# Nanobody mutations against a DUF302 domain protein

The target is a DUF302 domain-containing protein from Planococcaceae.

Target sequence: MNTYIKETTKTRNEAIQAIEISLQQAKFGVLWNFDLSAKLEEKGVQPPAPYTVLEVCKPSIAANVLNESLLAGAFLPCKIVVYEEDEVIKIAMPLPTKLMEGFDNERILTEVKEAEQQLIRCIDQAAD

Starting nanobody, numbered sequentially like the target: EVQLVESGGGLVQAGGSLRLSCVASGISVDGYMMAWYRQPPGNERDWVATINNLGTYYADSVKGRFTVSRDNAKNTLYLQMNSLEPEDTATYYCWDWMTEIWGQGTLVTVSS

Modelled complex:
């Protein structure tokens, strides 16, 4: 599995607030907070569960990745999702190092590895 | 060229209030995200408050006492600090997320 997943006893709203706070402390910007399940309901499509998508970024990391490969930008910004599954709230992130390993570029992997490690700590902090 | 200039620091008694200002040039304060940080004497720089397009966020130690805001007409970020405690003594820095630029800081000293 190419995804980091952490369970929490927090409610979905509490988990979203916690992850947004830990991201701010680590200097990640939350560019978008998208309540996908609410949007589906608004359009008359019943979602299977509450589901929120966050898009998060550090500009210098994004710029460094783009300087190596414009195509790698298709995997930016990093996504963190907060959703309910089996009555448990989960915070999950596709691993940027796994998403970008196919570029076979050491500079890209170095940039995204640091961000990935920081984001995992943010998720751990938010889940606690 | 991006510049952030903080002001409004000073000496205040515990329980008092101060309002810090950060005047930006070269960027707009209503962009994506700006924040206040503080560095207590002899310690690392700690996050205080953030304002972005989603809202405002506060460190637990200042929640309910501090308010971050911005004035687009003056291109200025503010930090309203109420109910100040000696532990709030620090140099306060304005920070812009997009450019990753820091201001020079403004010293706040809270006496007991």
């Amino acid at each position: 599995m190419n995804t980091y997943i952490k369970e929490t006893t927090k409610t979905r709203n509490e988990a979203i607030q916690a992850i947004e706070i830990s991201l701010q402390q680590a200097k990640f910007g939350v560019l978008w907070n998208f309540d996908l399940s609410a949007k589906l309901e608004e359009k008359g499509v019943q979602p299977p569960a509450p589901y929120t998508v966050l898009e998060v970024c550090k500009p210098s990391i994004a710029a460094n990745v783009l300087n190596e490969s414009l195509l790698a930008g298709a995997f930016l910004p990093c996504k963190i999702v907060v959703y309910e599954e089996d009555e448990v709230i989960k915070i999950a992130m596709p691993l940027p190092t796994k998403l970008m390993e196919g570029f076979d570029n050491e500079r890209i992997l170095t940039e995204v590895k640091e961000a990935e490690q920081q984001l995992i700590r943010c998720i751990d902090q938010a889940a606690d | 060229e991006v510049q952030l200039v903080e002001s409004g620091g000073g000496l205040v008694q515990a329980g008092g209030s101060l309002r810090l200002s950060c005047v930006a040039s070269g960027i707009s304060v209503d962009g994506y995200m700006m924040a206040w940080y503080r560095q207590p004497p002899g310690n690392e720089r700690d996050w205080v408050a953030t304002i972005n397009n989603l809202g405002t966020y506060y460190a637990d130690s200042v929640k309910g006492r501090f308010t971050v805001s911005r004035d687009n007409a003056k291109n200025t970020l503010y930090l309203q600090m109420n109910s100040l405690e000696p532990e709030d003594t620090a140099t306060y820095y304005c920070w812009d997320w997009m450019t990753e630029i820091w201001g020079q800081g403004t010293l706040v000293t809270v006496s007991s």

All structures and effects on binding described here come from computation, and none has been measured.

## Binder loops around target Gln24

What does p.Met33Gln/p.Thr50Ala do to the starting nanobody?

Prediction: The mutant is predicted to bind more tightly and becomes the best design so far. In CDR1, Met33 lay against target Gln24 and Gly29; Gln33 keeps the Gln24 contact and hydrogen-bonds to the target's Phe28 backbone. In CDR2, Ala50 draws back from Gln24, perhaps making room. Binder Tyr57 also reaches target Ile21, and binder Trp97 gains target Lys27 and Phe28.

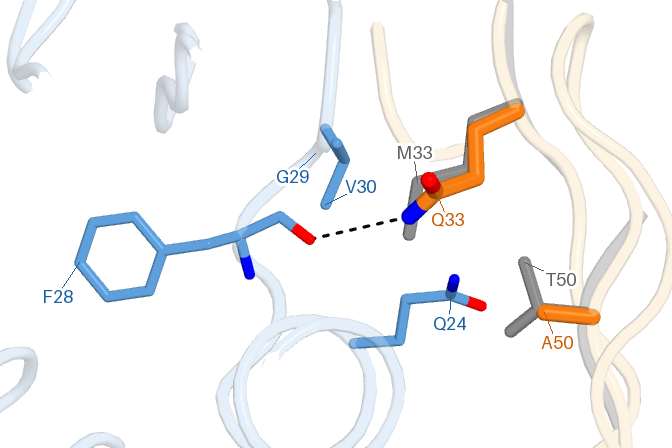
Mutations p.Met33Gln/p.Thr50Ala near target Gln24 and Phe28, with old side chains gray, new ones orange and target residues blue. These views use one predicted model apiece and draw its polar contacts as dashes; the text goes by what most predictions agree on, which may be fewer bonds.

How does p.Tyr32Glu/p.Tyr57Phe compare with the best design so far?

Prediction: It ranks about level and is not kept. Glu32 loses the tyrosine's contact with target Leu31. Phe57 covers target Glu20, Ile21 and Gln24 as Tyr57 did, so the hydroxyl seems dispensable.

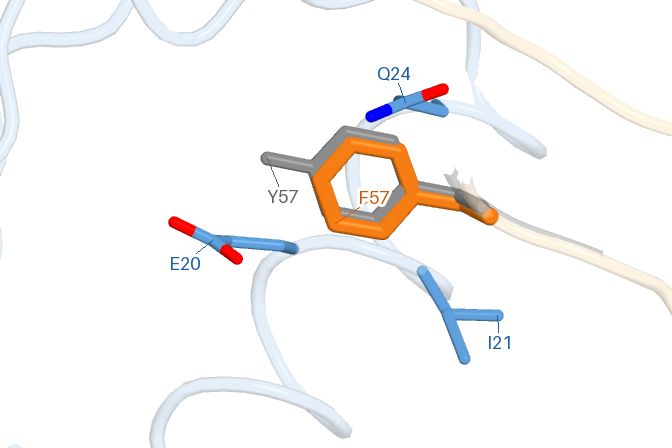
Mutation p.Tyr57Phe beside target Glu20, Ile21 and Gln24.

What follows from p.Ala50Thr/p.Thr56Leu/p.Glu100Asp?

Prediction: Predicted binding is weaker. Thr50 hydrogen-bonds to target Gln24, but binder Gln33 loses its hold on Gln24 and Phe28. In CDR3, the shorter Asp100 gives up the glutamate's hydrogen bonds to target Ser60. Neither residue at binder position 56 makes a lasting contact.

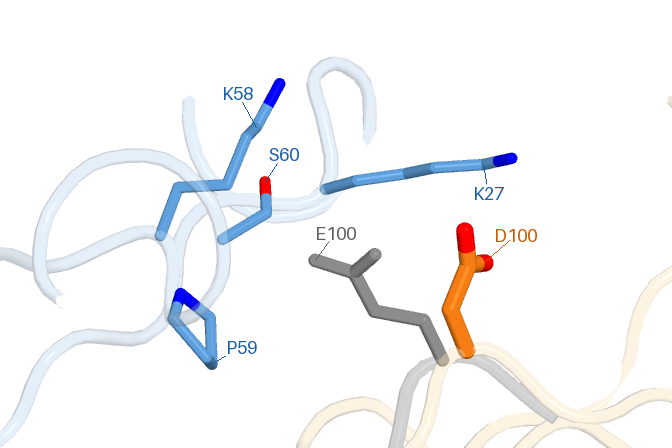
Mutation p.Glu100Asp with target Lys27, Pro59 and Ser60.

How does p.Asn53Arg/p.Tyr57Glu/p.Glu100Phe fare?

Prediction: It ranks far lower, with no reliable pose to explain why. Glu57 could bring negative charge near target Glu20, and a phenylalanine side chain cannot hydrogen-bond to target Ser60 as Glu100 did. Binder Asn53 had only grazed target Val30.

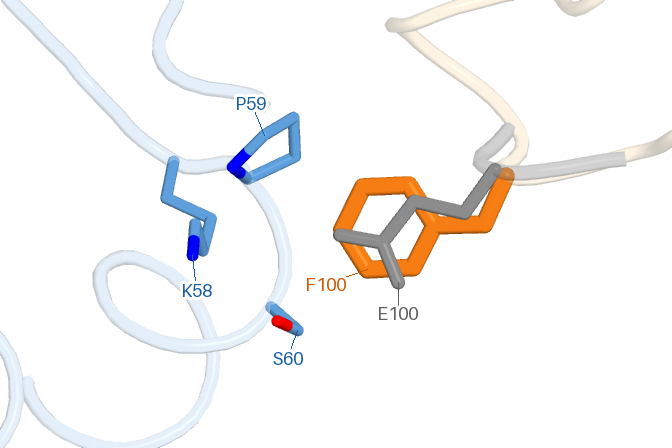
Mutation p.Glu100Phe, overlaid on the earlier pose, near target Pro59 and Ser60.

## CDR3 and target Pro59 and Ser60

What is the effect of p.Trp97Met/p.Met98Trp?

Prediction: This mutant is predicted to bind worse. Trp97 hydrogen-bonded to the backbone of target Lys27 and Cys57 and covered a broad patch; Met97 touches only target Gly29 and Pro59. Trp98 retains Pro59 and adds target Leu31, apparently too little compensation.

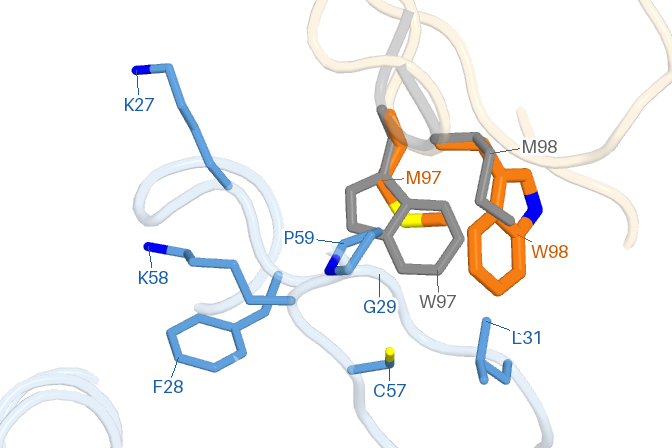
Mutations p.Trp97Met/p.Met98Trp among target Gly29, Leu31, Cys57 and Pro59.

Where does p.Asn53Ser/p.Glu100Asp rank?

Prediction: Predicted binding is essentially unchanged, and the best design so far stays. Ser53 drops a marginal contact with target Val30. Asp100 again loses the bonds to target Ser60, which suggests that they contribute little.

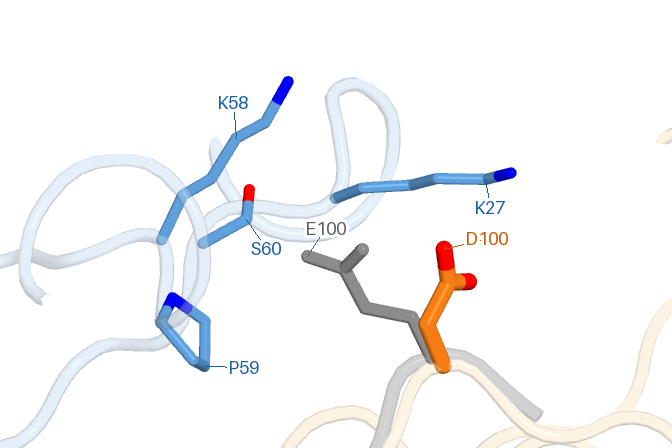
Mutation p.Glu100Asp near target Lys27 and Ser60.

## CDR2 along the target's helix and strand

What happens with p.Ala50Val/p.Tyr57Glu?

Prediction: It comes out behind in the prediction. Glu57 replaces the ring's packing on the target helix with a negative charge near target Glu20, a likely repulsion. Val50 presses on target Gln24 and, as with threonine, binder Gln33 loses its contacts.

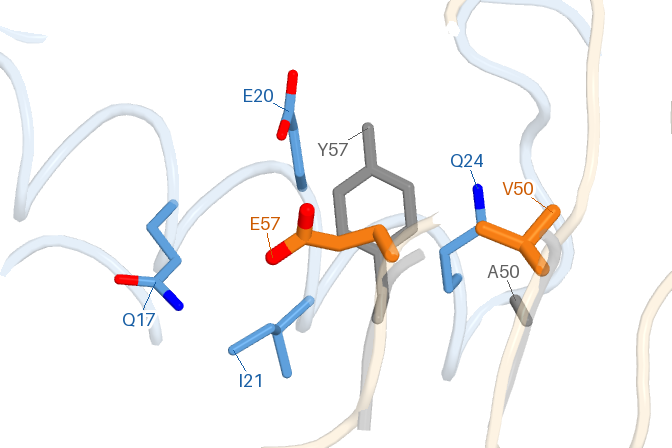
Mutations p.Ala50Val/p.Tyr57Glu facing target Glu20, Ile21 and Gln24.

What is expected of p.Tyr32Phe/p.Ala50Thr/p.Glu100Asp?

Prediction: The mutant is predicted to bind more weakly. Phe32 loses target Leu31 and Asp100 loses target Ser60, but similar losses were tolerated earlier. Suspicion falls on Thr50, whose bond to target Gln24 again comes with the loss of binder Gln33's contacts.

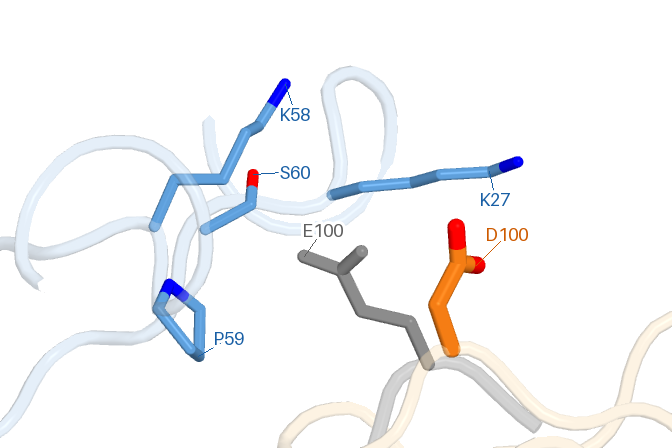
Mutation p.Glu100Asp alongside target Lys27, Lys58 and Ser60.

How does p.Asn52Tyr/p.Tyr57Lys/p.Met98Thr compare?

Prediction: Predicted binding is much weaker, and no dependable pose emerges. Lys57 might be expected to pair with target Glu20, but it removes a ring from the helix. Tyr52 adds bulk near target Gln24 and Val30, while Thr98 shortens a side chain that lay on target Pro59. The cause cannot be singled out.

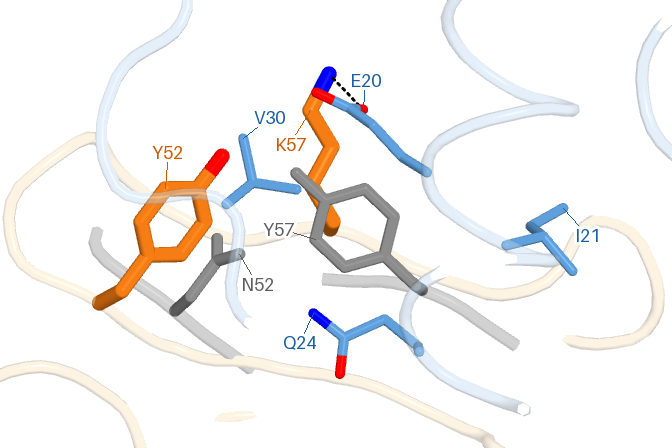
Mutations p.Asn52Tyr/p.Tyr57Lys with target Glu20, Gln24 and Val30.

What does p.Asn52Phe/p.Leu54Gly change?

Prediction: It ranks lower. Phe52 rests on target Gln24 and Val30, which Asn52 only brushed. Glycine, however, has no side chain to replace Leu54 against target Val30 and Asn33, and binder Trp97 loses target Lys27 and Phe28.

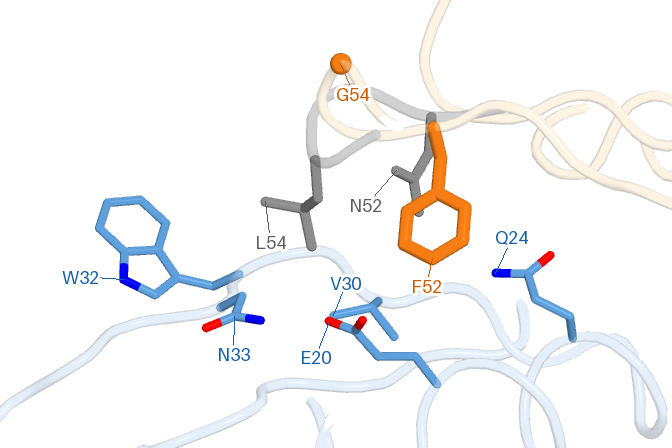
Mutations p.Asn52Phe/p.Leu54Gly beside target Gln24, Val30 and Asn33.

What comes of p.Ala50Thr/p.Leu54Asn/p.Thr99Ser?

Prediction: Weaker binding is predicted. Asn54 trades the leucine's packing for a hydrogen bond to the target's Val30 backbone. Thr50 once more bonds to target Gln24 as binder Gln33 disengages, so the cost of Asn54 itself is unclear. Binder position 99 has no stable contact before or after.

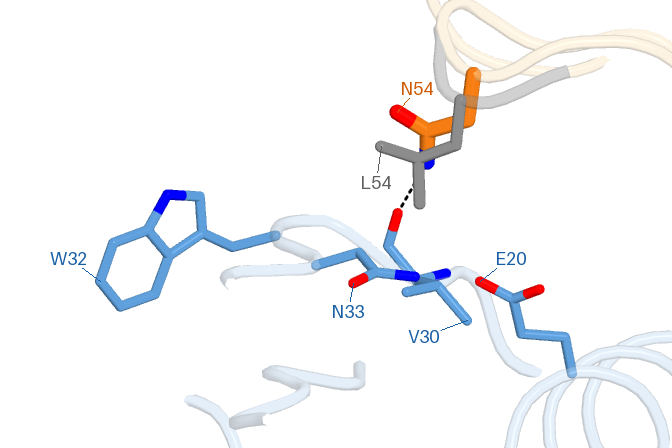
Mutation p.Leu54Asn near target Val30, Trp32 and Asn33.

## The binder's aromatic positions and their neighbors

How does p.Tyr58Phe/p.Trp97Lys perform?

Prediction: It falls far behind in the prediction and has no trustworthy pose. Binder Tyr58 only skimmed target Ile21, so Lys97 is the likelier cause. It replaces a broad ring with a flexible, charged chain near target Lys27 and the nonpolar Phe28, Leu31 and Pro59.

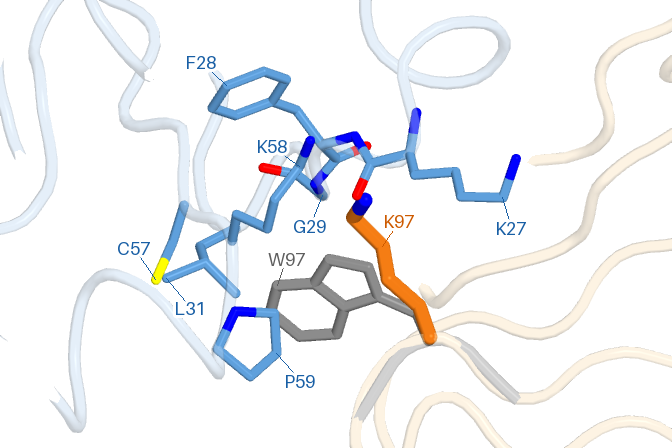
Mutation p.Trp97Lys, overlaid on the earlier pose, near target Lys27, Phe28 and Pro59.

What about p.Ala50Thr/p.Asn53Asp/p.Glu100Asp?

Prediction: This combination is predicted to bind worse. Neither aspartate holds a contact, so the links to target Val30 and Ser60 from those positions go. Binder Tyr32 gains a bond to the Val30 backbone, but Thr50 again engages target Gln24 while Gln33 lets go. The repetition suggests that a larger residue at 50 competes with Gln33.

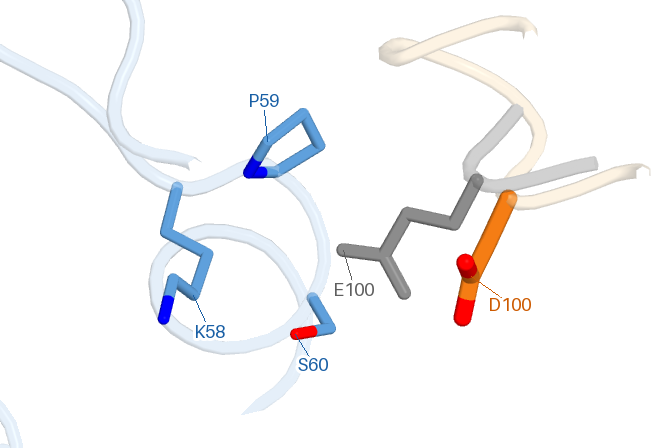
Mutation p.Glu100Asp beside target Lys58, Pro59 and Ser60.

How does p.Tyr32Lys/p.Gln33Met/p.Tyr57His rank?

Prediction: It ranks lower. Met33 lies on target Gly29 and Val30, but its side chain cannot make the glutamine's bond to the target's Phe28 backbone. Lys32 leaves target Leu31, and His57 keeps only a faint touch on target Glu20. Any of these losses may contribute.

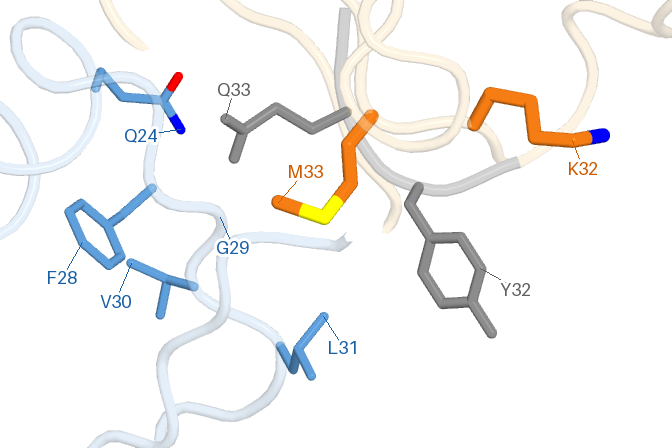
Mutations p.Tyr32Lys/p.Gln33Met with target Phe28, Gly29, Val30 and Leu31.

What is the result of p.Leu54Ile/p.Tyr58His?

Prediction: The mutant comes out about even and is not adopted. Ile54, similar to leucine in size and hydrophobicity, preserves the contacts with target Val30 and Asn33. His58 stays on the fringe of target Ile21, as the tyrosine did.

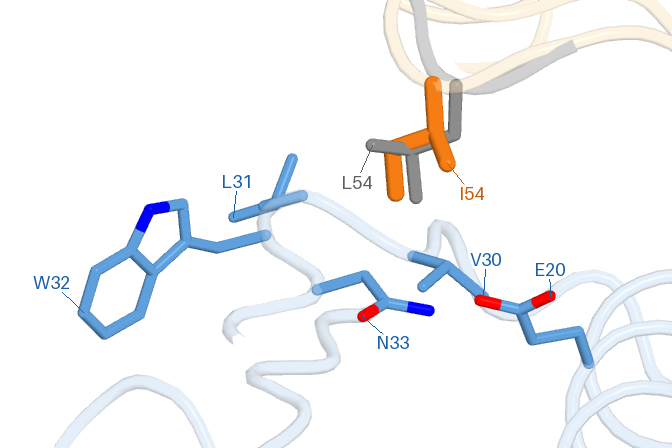
Mutation p.Leu54Ile against target Val30 and Asn33.

What does p.Trp95Glu/p.Trp97Glu do?

Prediction: It is predicted to bind far more weakly, with no credible pose. Both CDR3 tryptophans engaged target Lys27, so acids might seem suitable partners. The likely problem is that glutamates cannot replace the rings' packing, Trp95 along the lysine and Trp97 across the mostly nonpolar patch beside it.

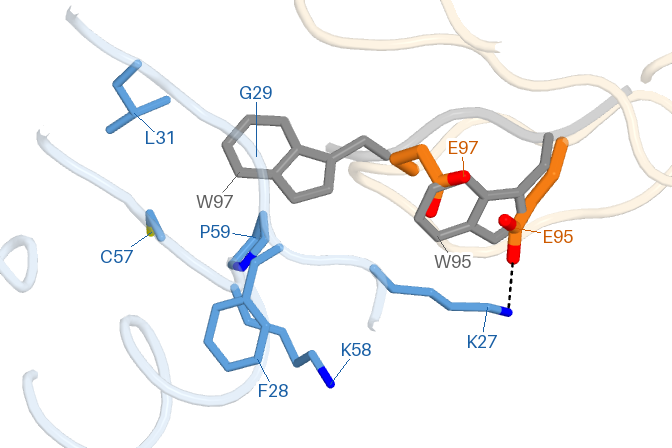
Mutations p.Trp95Glu/p.Trp97Glu near target Lys27, Phe28 and Leu31.

How does p.Tyr57Trp/p.Trp97Lys fare?

Prediction: It ranks much lower and cannot be placed reliably on the target. Trp57 enlarges the ring that faced target Glu20, Ile21 and Gln24, with unknown effect. Lys97 appears in an earlier large drop too, which again implicates it.

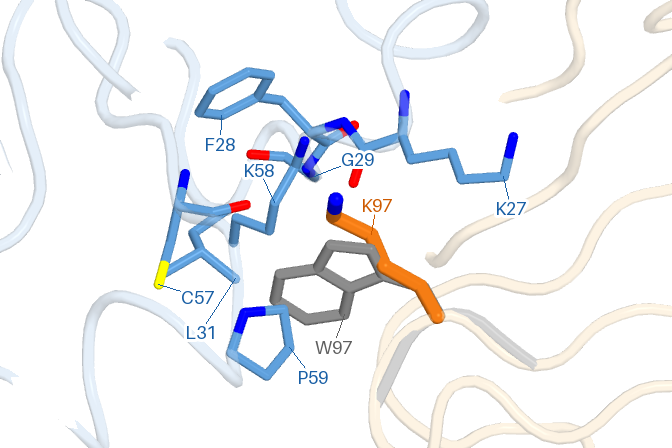
Mutation p.Trp97Lys, overlaid on the earlier pose, with target Lys27, Leu31 and Cys57.

What happens with p.Tyr57Asn/p.Tyr58Val/p.Trp97Tyr?

Prediction: Predicted binding is stronger, and this becomes the best design so far. Asn57, a neutral amide, hydrogen-bonds to target Glu20 and Gln24 where the tyrosine only packed, and still touches target Ile21. Val58 remains peripheral. Tyr97 lies against target Gln24, Lys27 and Phe28 and bonds to the Gln24 backbone.

Binder Tyr32 takes over ground that Trp97 held, bonding to the backbone of target Gly29 and Cys57 and contacting Pro59. This rearrangement may outweigh the lost bond from binder Glu100 to the target's Ser60 backbone and the lost contact of binder Trp102 with Lys27. No single mutation can take the credit.

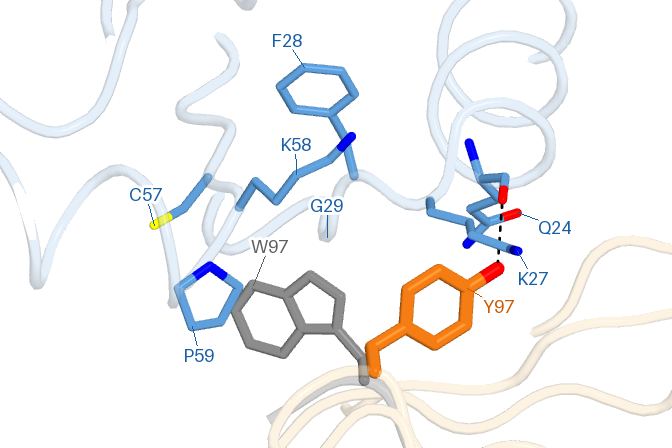
Mutation p.Trp97Tyr among target Gln24, Lys27, Phe28 and Cys57.

## What the target wants from a binder

The best design overall carries p.Met33Gln/p.Thr50Ala/p.Tyr57Asn/p.Tyr58Val/p.Trp97Tyr. It is predicted to bind far better than the start, with moderate confidence in the modelled interface.

Final sequence: EVQLVESGGGLVQAGGSLRLSCVASGISVDGYQMAWYRQPPGNERDWVAAINNLGTNVADSVKGRFTVSRDNAKNTLYLQMNSLEPEDTATYYCWDYMTEIWGQGTLVTVSS

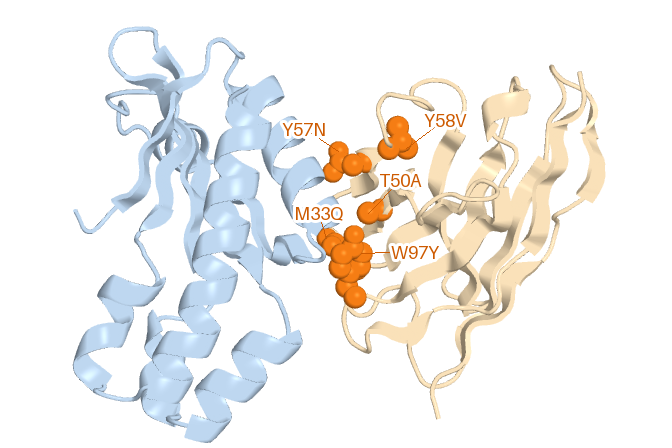
The final complex, with the target pale blue, the binder pale orange and side chains that differ from the start as orange spheres.

On the target helix around Gln24, the predictions favor a glutamine at binder position 33 paired with a small alanine at 50. Position 57 accepts tyrosine or phenylalanine packing, and the best design uses asparagine's hydrogen bonds there. Framework Trp47, never varied, covers target Ile21, Gln24 and Gln25.

At the target's Lys27–Phe28 loop, they favor an aromatic residue at binder position 97, with Trp95 retained. Along the following strand, leucine or isoleucine suits binder position 54, while Gln33, Asn52 and Tyr32 bond to the target backbone. Tyr32 looks replaceable alongside Trp97 but is much more engaged alongside Tyr97, and it joins binder Met98 on target Pro59. Binder positions 53, 58 and 100 appear tolerant of modest changes.

The predictions argue against threonine or valine at binder position 50, charge at 57 or 97, and stripping away the side chain at 54. Because every mutant combines mutations, these preferences are inferences, best supported where a pattern recurs.